# Substitutions in a nanobody against FlgN

The starting design was a 124-residue nanobody modelled on the FlgN protein from Eubacteriales, whose sequence here may be a single domain.

Target sequence: MDNQNGTTDLLEEFAASIEQLAHTIEGIARLEEEKAETASLGYHDRMDGILKREQVYILKLRGLEQKRLRLAEAMGWKGLTFRQILSQSTPEQAGRLSPLFTGLDSQIKHLREVKDTAERMIQVRLREFNMILSNTTGGGCDENGVPVKGPSSFFHDRYV

Starting nanobody: QVQLQESGGGLVQAGGSLKLSCTASGLTISDYNVGWFRQIARKKREFVASINSDDGSTNYLDSVKGRFIISRDDAKNTLYLQMNSLKPEDTAVYYCAAWGVTDRGGRYKLTVYWGQGTQVTVSS

Computed backbone of the complex, before any changes:
């Protein structure tokens, strides 16, 4: 075991993963807006480029979520929601993480609003969109007992 | 108005014991995470011990495990720190704290209340 600075380094790595998730989700939301505009204006030839960029964001999001899960486990927070993590945190940890969790929650809500708009305008494939947010079959933030173990189910637990 | 009032500090010989108390008014301590922190001169305030509000679990700084015991009495709205086998290194101002996080639609807000501190001095 190296030193007592290892726990502080893990907290900062975890915080960075939350920031990177929020940034990536913001980028996905912008891409969804571009996709809806492209479809509504009839620029169908541009859609292939947009979908290729979407795949890059999806892969990045999956990698960041795996990183977050590993870091959460290293901190002793395996399977905990944001609320549960904060309830077990010291004031210093909670002070560091509360605004980051708030920021990520805000970006997730914004993406959901954009996704709902895109579904009305361009009939975006729901399965691909759910891979960005979760593997859930669409239970929403306040649903319990969603059977699928996916990012949506995990995000649902963080909000409750 | 919320107040946390510490008591029980003082001068004690190495190897001795002290019991700190922190009585809260304006809040119910069982609704909050509660704990003890200490500040050694010219250093950052450091965590000593806590009780989590959600499950009652306790946490301790490694250097005090086995020597310090945190407890609370909800009927008296009072937090305690029993300090045994005291060492000169334990000399510090000890602060009581209560903190919690509220969640309003994904907006997480930390609230922290601190006591005024009580001096503990361990002489060799």
């Amino acid at each position: 075991m190296d030193n007592q600075n290892g726990t502080t380094d893990l907290l900062e790595e975890f915080a960075a993963s939350i920031e990177q998730l929020a940034h990536t989700i913001e980028g996905i939301a912008r891409l969804e807006e571009e996709k809806a505009e492209t479809a509504s204006l009839g620029y169908h030839d541009r859609m292939d480029g947009i979908l290729k960029r979407e795949q890059v964001y999806i892969l990045k999001l999956r990698g960041l979520e795996q990183k977050r899960l590993r870091l959460a486990e290293a901190m002793g927070w395996k399977g905990l929601t944001f609320r549960q993590i904060l309830s077990q945190s010291t004031p210093e940890q909670a002070g560091r993480l509360s605004p980051l969790f708030t920021g990520l929650d805000s970006q997730i809500k914004h993406l959901r609003e954009v996704k709902d708009t895109a579904e009305r305008m361009i009939q975006v494939r729901l399965r691909e969109f759910n891979m960005i947010l979760s593997n859930t079959t669409g239970g929403g933030c306040d649903e319990n007992g969603v059977p699928v173990k996916g990012p949506s189910s995990f995000f649902h637990d963080r909000y409750v | 108005q919320v107040q946390l009032q510490e008591s029980g500090g003082g001068l004690v010989q190495a190897g001795g014991s002290l019991k700190l108390s922190c009585t809260a008014s304006g809040l119910t301590i069982s609704d909050y995470n509660v704990g003890w922190f200490r500040q050694i001169a010219r250093k950052k305030r450091e965590f000593v011990a806590s009780i989590n509000s959600d499950d009652g679990s306790t946490n301790y700084l490694d250097s005090v495990k086995g020597r310090f015991i945190i407890s609370r009495d909800d009927a008296k709205n009072t937090l305690y720190l029993q300090m045994n086998s005291l060492k000169p290194e334990d000399t510090a101002v000890y602060y009581c704290a209560a903190w919690g996080v509220t969640d309003r639609g994904g907006r997480y807000k930390l609230t922290v209340y601190w006591g005024q501190g009580t001096q503990v001095t361990v002489s060799s």

Residues are numbered sequentially along each chain, not by an antibody scheme. The nanobody's CDR3 lay along a helical stretch of the target from F82 to K109, including a short loop at S89 and T90. CDR1 and CDR2 reached target S87, while framework residues F37 and F47 rested against target P91 and T90, respectively.

Every structure and outcome here came from a computer model, and none from an assay. Each step made substitutions in the current lead, the best nanobody up to that point.

## CDR3 and its neighbouring loops

Step 1 was N52H+Y108T. In CDR2, N52 grazed target S87 and Q88. In CDR3, Y108 lay against target F82, R83, L86, S98, F101 and T102, hydrogen bonding to target D105 and, through its backbone, to target T102. The predicted result was a large setback, with no reliable placement of the nanobody. Threonine probably could not fill the ring's space, although either substitution could have been responsible.

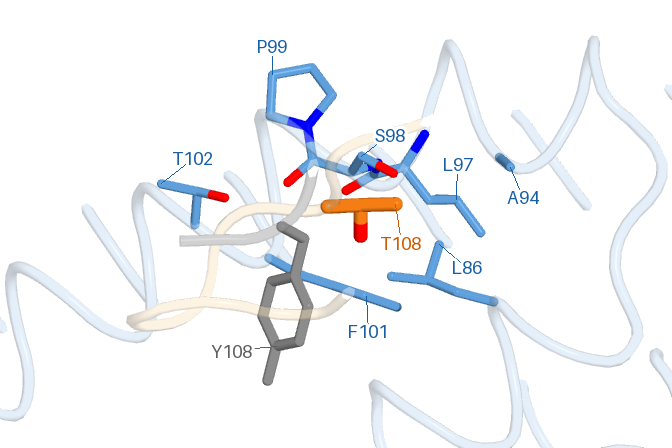
Y108T overlaid on the earlier pose near target L86, S98, F101 and T102, with the old side chain gray, the new one orange and target residues blue. Each close-up shows one of several predicted models, with close polar atoms joined by dashes; the description keeps to bonds found in a majority of the models.

Step 2, D103N+G106P, changed two CDR3 residues. D103 formed a salt bridge with target R83, and G106 brushed target F101, T102 and D105. According to the model, the pair likely diminished binding greatly, and the pose became uncertain. Asparagine lacks the charge for a salt bridge and proline restricts the backbone, so either may have hurt.

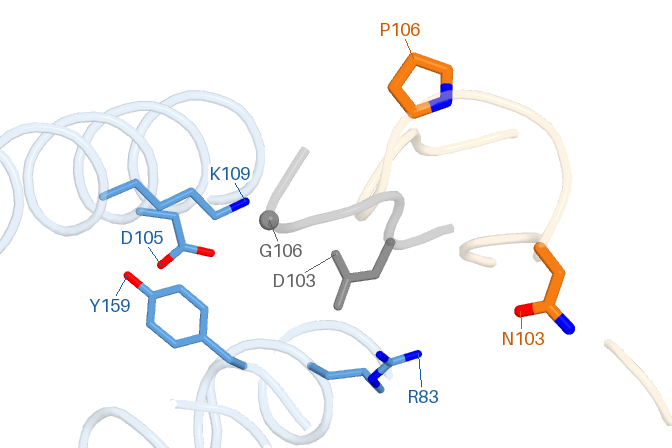
D103N+G106P overlaid on the earlier pose near target R83, D105 and K109.

Step 3 was R107H, at a CDR3 residue resting against target T102. Relative to the current lead, it strengthened the predicted association and was carried forward. Histidine kept the same contact. A compact, mostly neutral ring may suit that spot better than a long, charged chain.

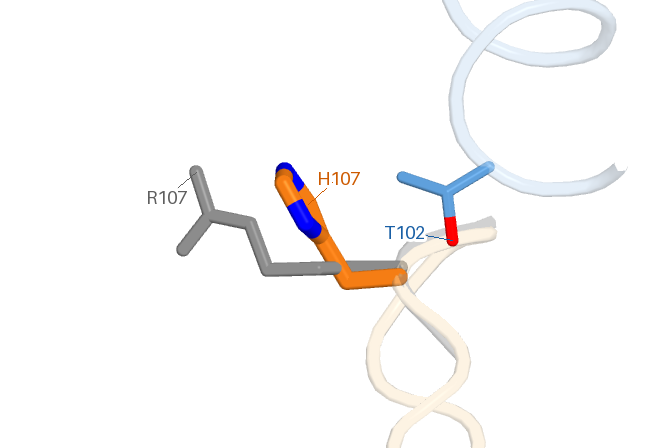
R107H beside target T102.

Step 4 was N33T in CDR1, where asparagine hydrogen bonded to the backbone of target S87. The computed outcome was a large regression. Threonine still made that bond, so the contacts did not explain the loss.

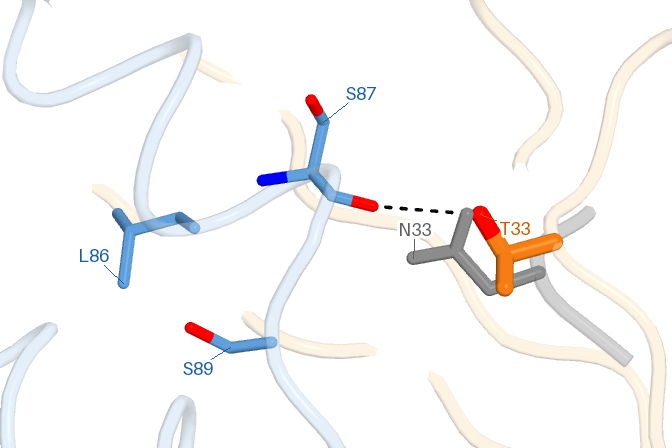
N33T near target L86, S87 and S89.

Step 5 combined S57N+Y108S. S57 in CDR2 had no lasting contact, whereas Y108 spanned the surface around target L86 and F101. This was a major predicted setback, and no dependable pose emerged. Shrinking tyrosine to serine seemed the likelier cause, though it was not isolated.

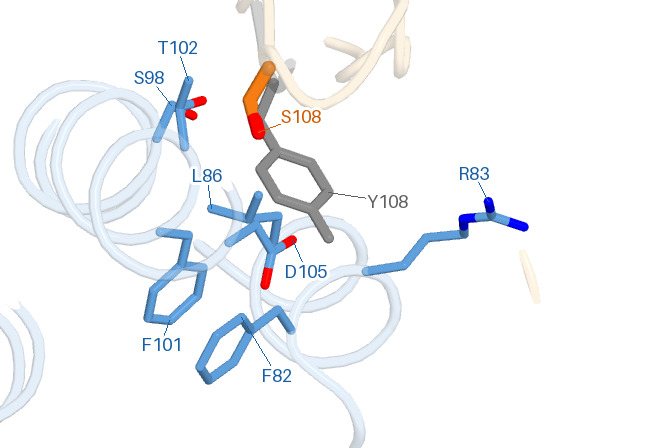
Y108S overlaid on the earlier pose near target F82, L86, F101 and T102.

## CDR3 along the target's helices

Step 6 was G105Q+G106L. The backbone of nanobody G105 hydrogen bonded to target K109, while G106 lightly touched target F101, T102, D105 and K109. The model suggested much poorer binding. Q105 made no stable contact, and L106 settled against target D105. Glycine permits backbone shapes that other residues resist, so replacing one or both may have bent the loop away from its hydrogen bond.

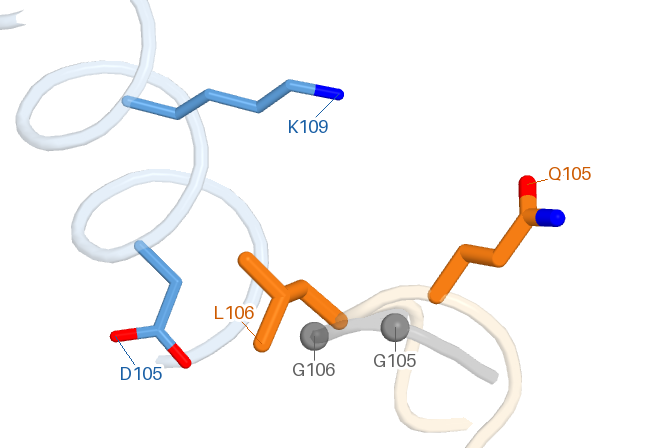
G105Q+G106L near target D105 and K109.

Step 7 was D55H+Y108H. D55 in CDR2 had no regular partner, and Y108 still covered the patch around target L86 and F101. Against the current lead, the predicted association was far weaker, and the nanobody's position was unresolved. Histidine is aromatic but smaller and more polar than tyrosine, perhaps a poor match for that patch. A contribution from D55H could not be excluded.

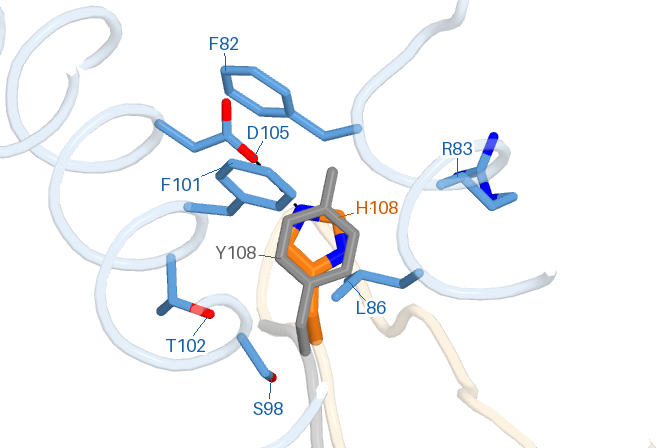
Y108H near target F82, L86, F101 and T102.

Step 8 was W99N in CDR3. The tryptophan lay against target T90 and P91 and hydrogen bonded to the backbone of target S89. The prediction fell far below the current lead, with no trustworthy pose. Asparagine can donate a hydrogen bond, but probably lacked the reach and broad nonpolar face of tryptophan.

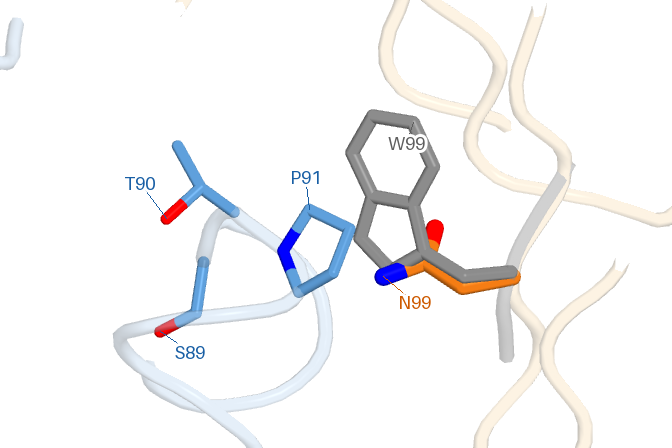
W99N overlaid on the earlier pose near target S89, T90 and P91.

Step 9 was Y108V alone, replacing the ring that contacted target F82, L86, F101 and their neighbours. It proved a large computed setback, leaving the binding mode uncertain. Changing this position was therefore enough by itself. Since valine is nonpolar, the site apparently needed size and shape as well as hydrophobicity.

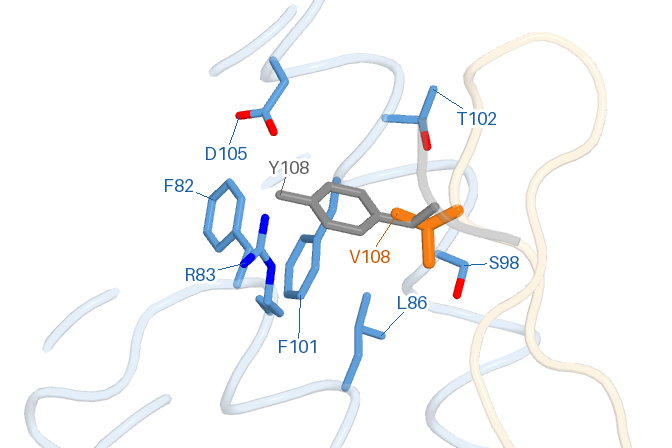
Y108V overlaid on the earlier pose near target F82, L86, F101 and T102.

Step 10 was G106T+Y108K, changing the glycine that skimmed target D105 and K109 and the tyrosine beside target L86 and F101. By the model's account, binding likely dropped sharply, and no convincing pose was found. Lysine offers length but brings a charge and no flat face, while threonine may have strained the loop. Their effects could not be separated.

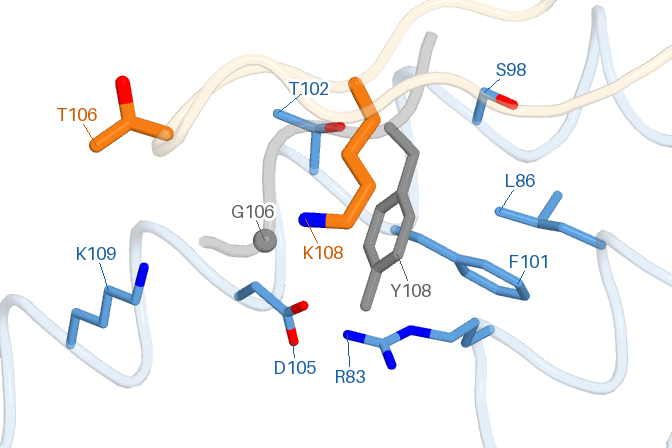
G106T+Y108K overlaid on the earlier pose near target L86, F101, D105 and K109.

## The rest of CDR3 and the interface margins

Step 11 was G100K+T102D, at two nanobody CDR3 positions without persistent target contacts. Compared with the current lead, the pair strengthened the predicted association, and both were kept. Neither new residue made a lasting contact either, so the interface gave no direct explanation. One or both may have favored a suitable loop shape.

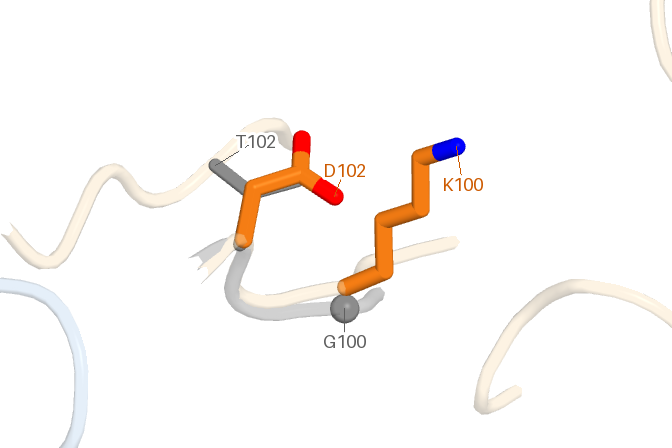
G100K+T102D, with no target residue close enough to be drawn.

Step 12 was L110V, at a CDR3 leucine resting on target A94. The modelled result was a steep regression. Valine still touched target A94, and nanobody D103 gained packing against target R83. The contacts did not account for the drop, though a shorter side chain may have fitted less snugly.

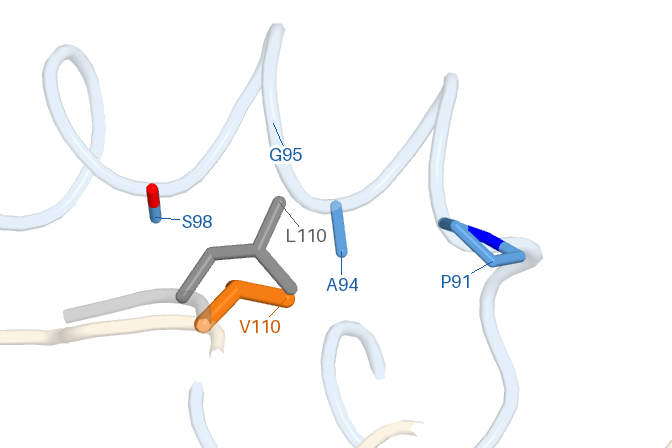
L110V near target P91, A94, G95 and S98.

Step 13 was V101Y+D103I in CDR3. V101 sat against target L86, and D103 held the salt bridge to target R83. The prediction was a severe setback, without a settled pose. Tyrosine may have crowded the valine's site, and isoleucine, like asparagine earlier, could not pair with arginine's charge. Neither substitution was tested alone.

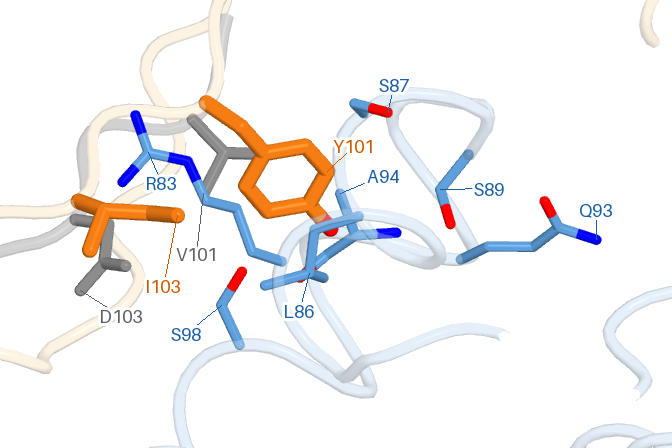
V101Y+D103I overlaid on the earlier pose near target R83, L86 and S87.

Step 14 was V112I, at a CDR3 valine touching target P91. The model indicated that it likely diminished binding, though less drastically than the earlier losses. Isoleucine kept the contact, so the cause was unclear, but its extra carbon may have crowded a close fit.

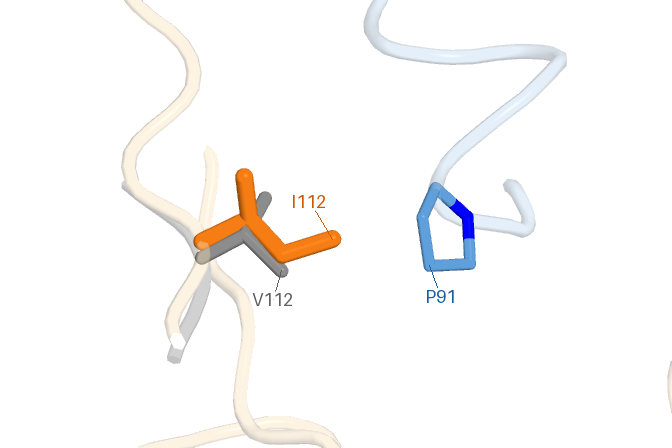
V112I beside target P91.

Step 15 was I29L+R104Y, in CDR1 and CDR3 respectively, where neither residue had a stable target contact. The predicted association was essentially unchanged, and the current lead stayed. The replacements also made no sustained contact, which probably explained their small combined effect.

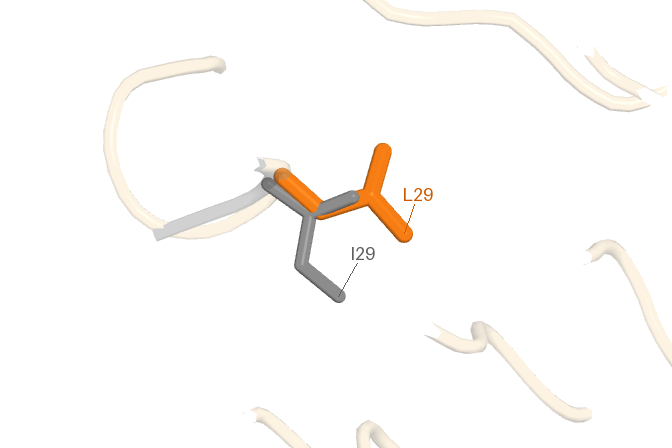
I29L, with no target residue close enough to be drawn.

Step 16 was Y108D. In the current lead, the tyrosine lay against target F82, L86, S98, F101 and T102, with a backbone hydrogen bond to the last of these. The computed outcome was a large regression, and the nanobody could not be placed reliably. A short, charged side chain was probably ill suited to this largely nonpolar patch. Like every other replacement here, it lacked tyrosine's broad ring.

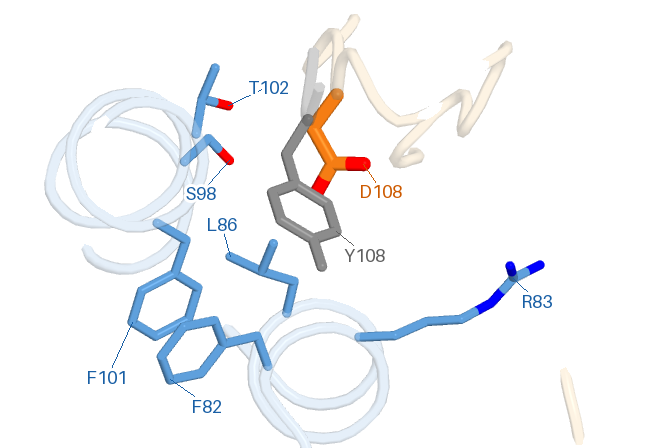
Y108D overlaid on the earlier pose near target F82, L86, F101 and T102.

## The whole interface

The best design carried G100K+T102D+R107H and was predicted to bind far better than the start, with moderate confidence in its modelled interface.

Final nanobody: QVQLQESGGGLVQAGGSLKLSCTASGLTISDYNVGWFRQIARKKREFVASINSDDGSTNYLDSVKGRFIISRDDAKNTLYLQMNSLKPEDTAVYYCAAWKVDDRGGHYKLTVYWGQGTQVTVSS

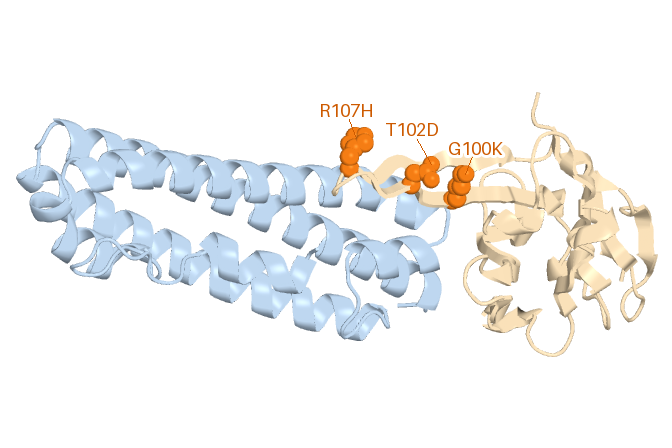
The final complex, with the target pale blue, the nanobody pale orange and side chains that differ from the start as orange spheres.

The predictions favored two large aromatic anchors on the nanobody: Y108 on the patch around target F82, L86 and F101, and W99 over target S89 to P91. Around them, they favored closely fitting nonpolar side chains, with L110 on target A94 and V112 on target P91, which framework F37 and W114 also touched. They preferred histidine to arginine at nanobody position 107, and asparagine to threonine at 33, although N52 supplied the bond to target S87 in the final model. K100 and D102 in the nanobody were favored as a pair, without lasting target contact.

More tentatively, since these positions changed only in pairs, the predictions supported keeping V101 against target L86, an acidic residue at 103 facing target R83, and glycines at 105 and 106 near target K109. The changes to avoid were smaller or charged replacements for the aromatic anchors, and even modest resizing of the side chains at 110 and 112.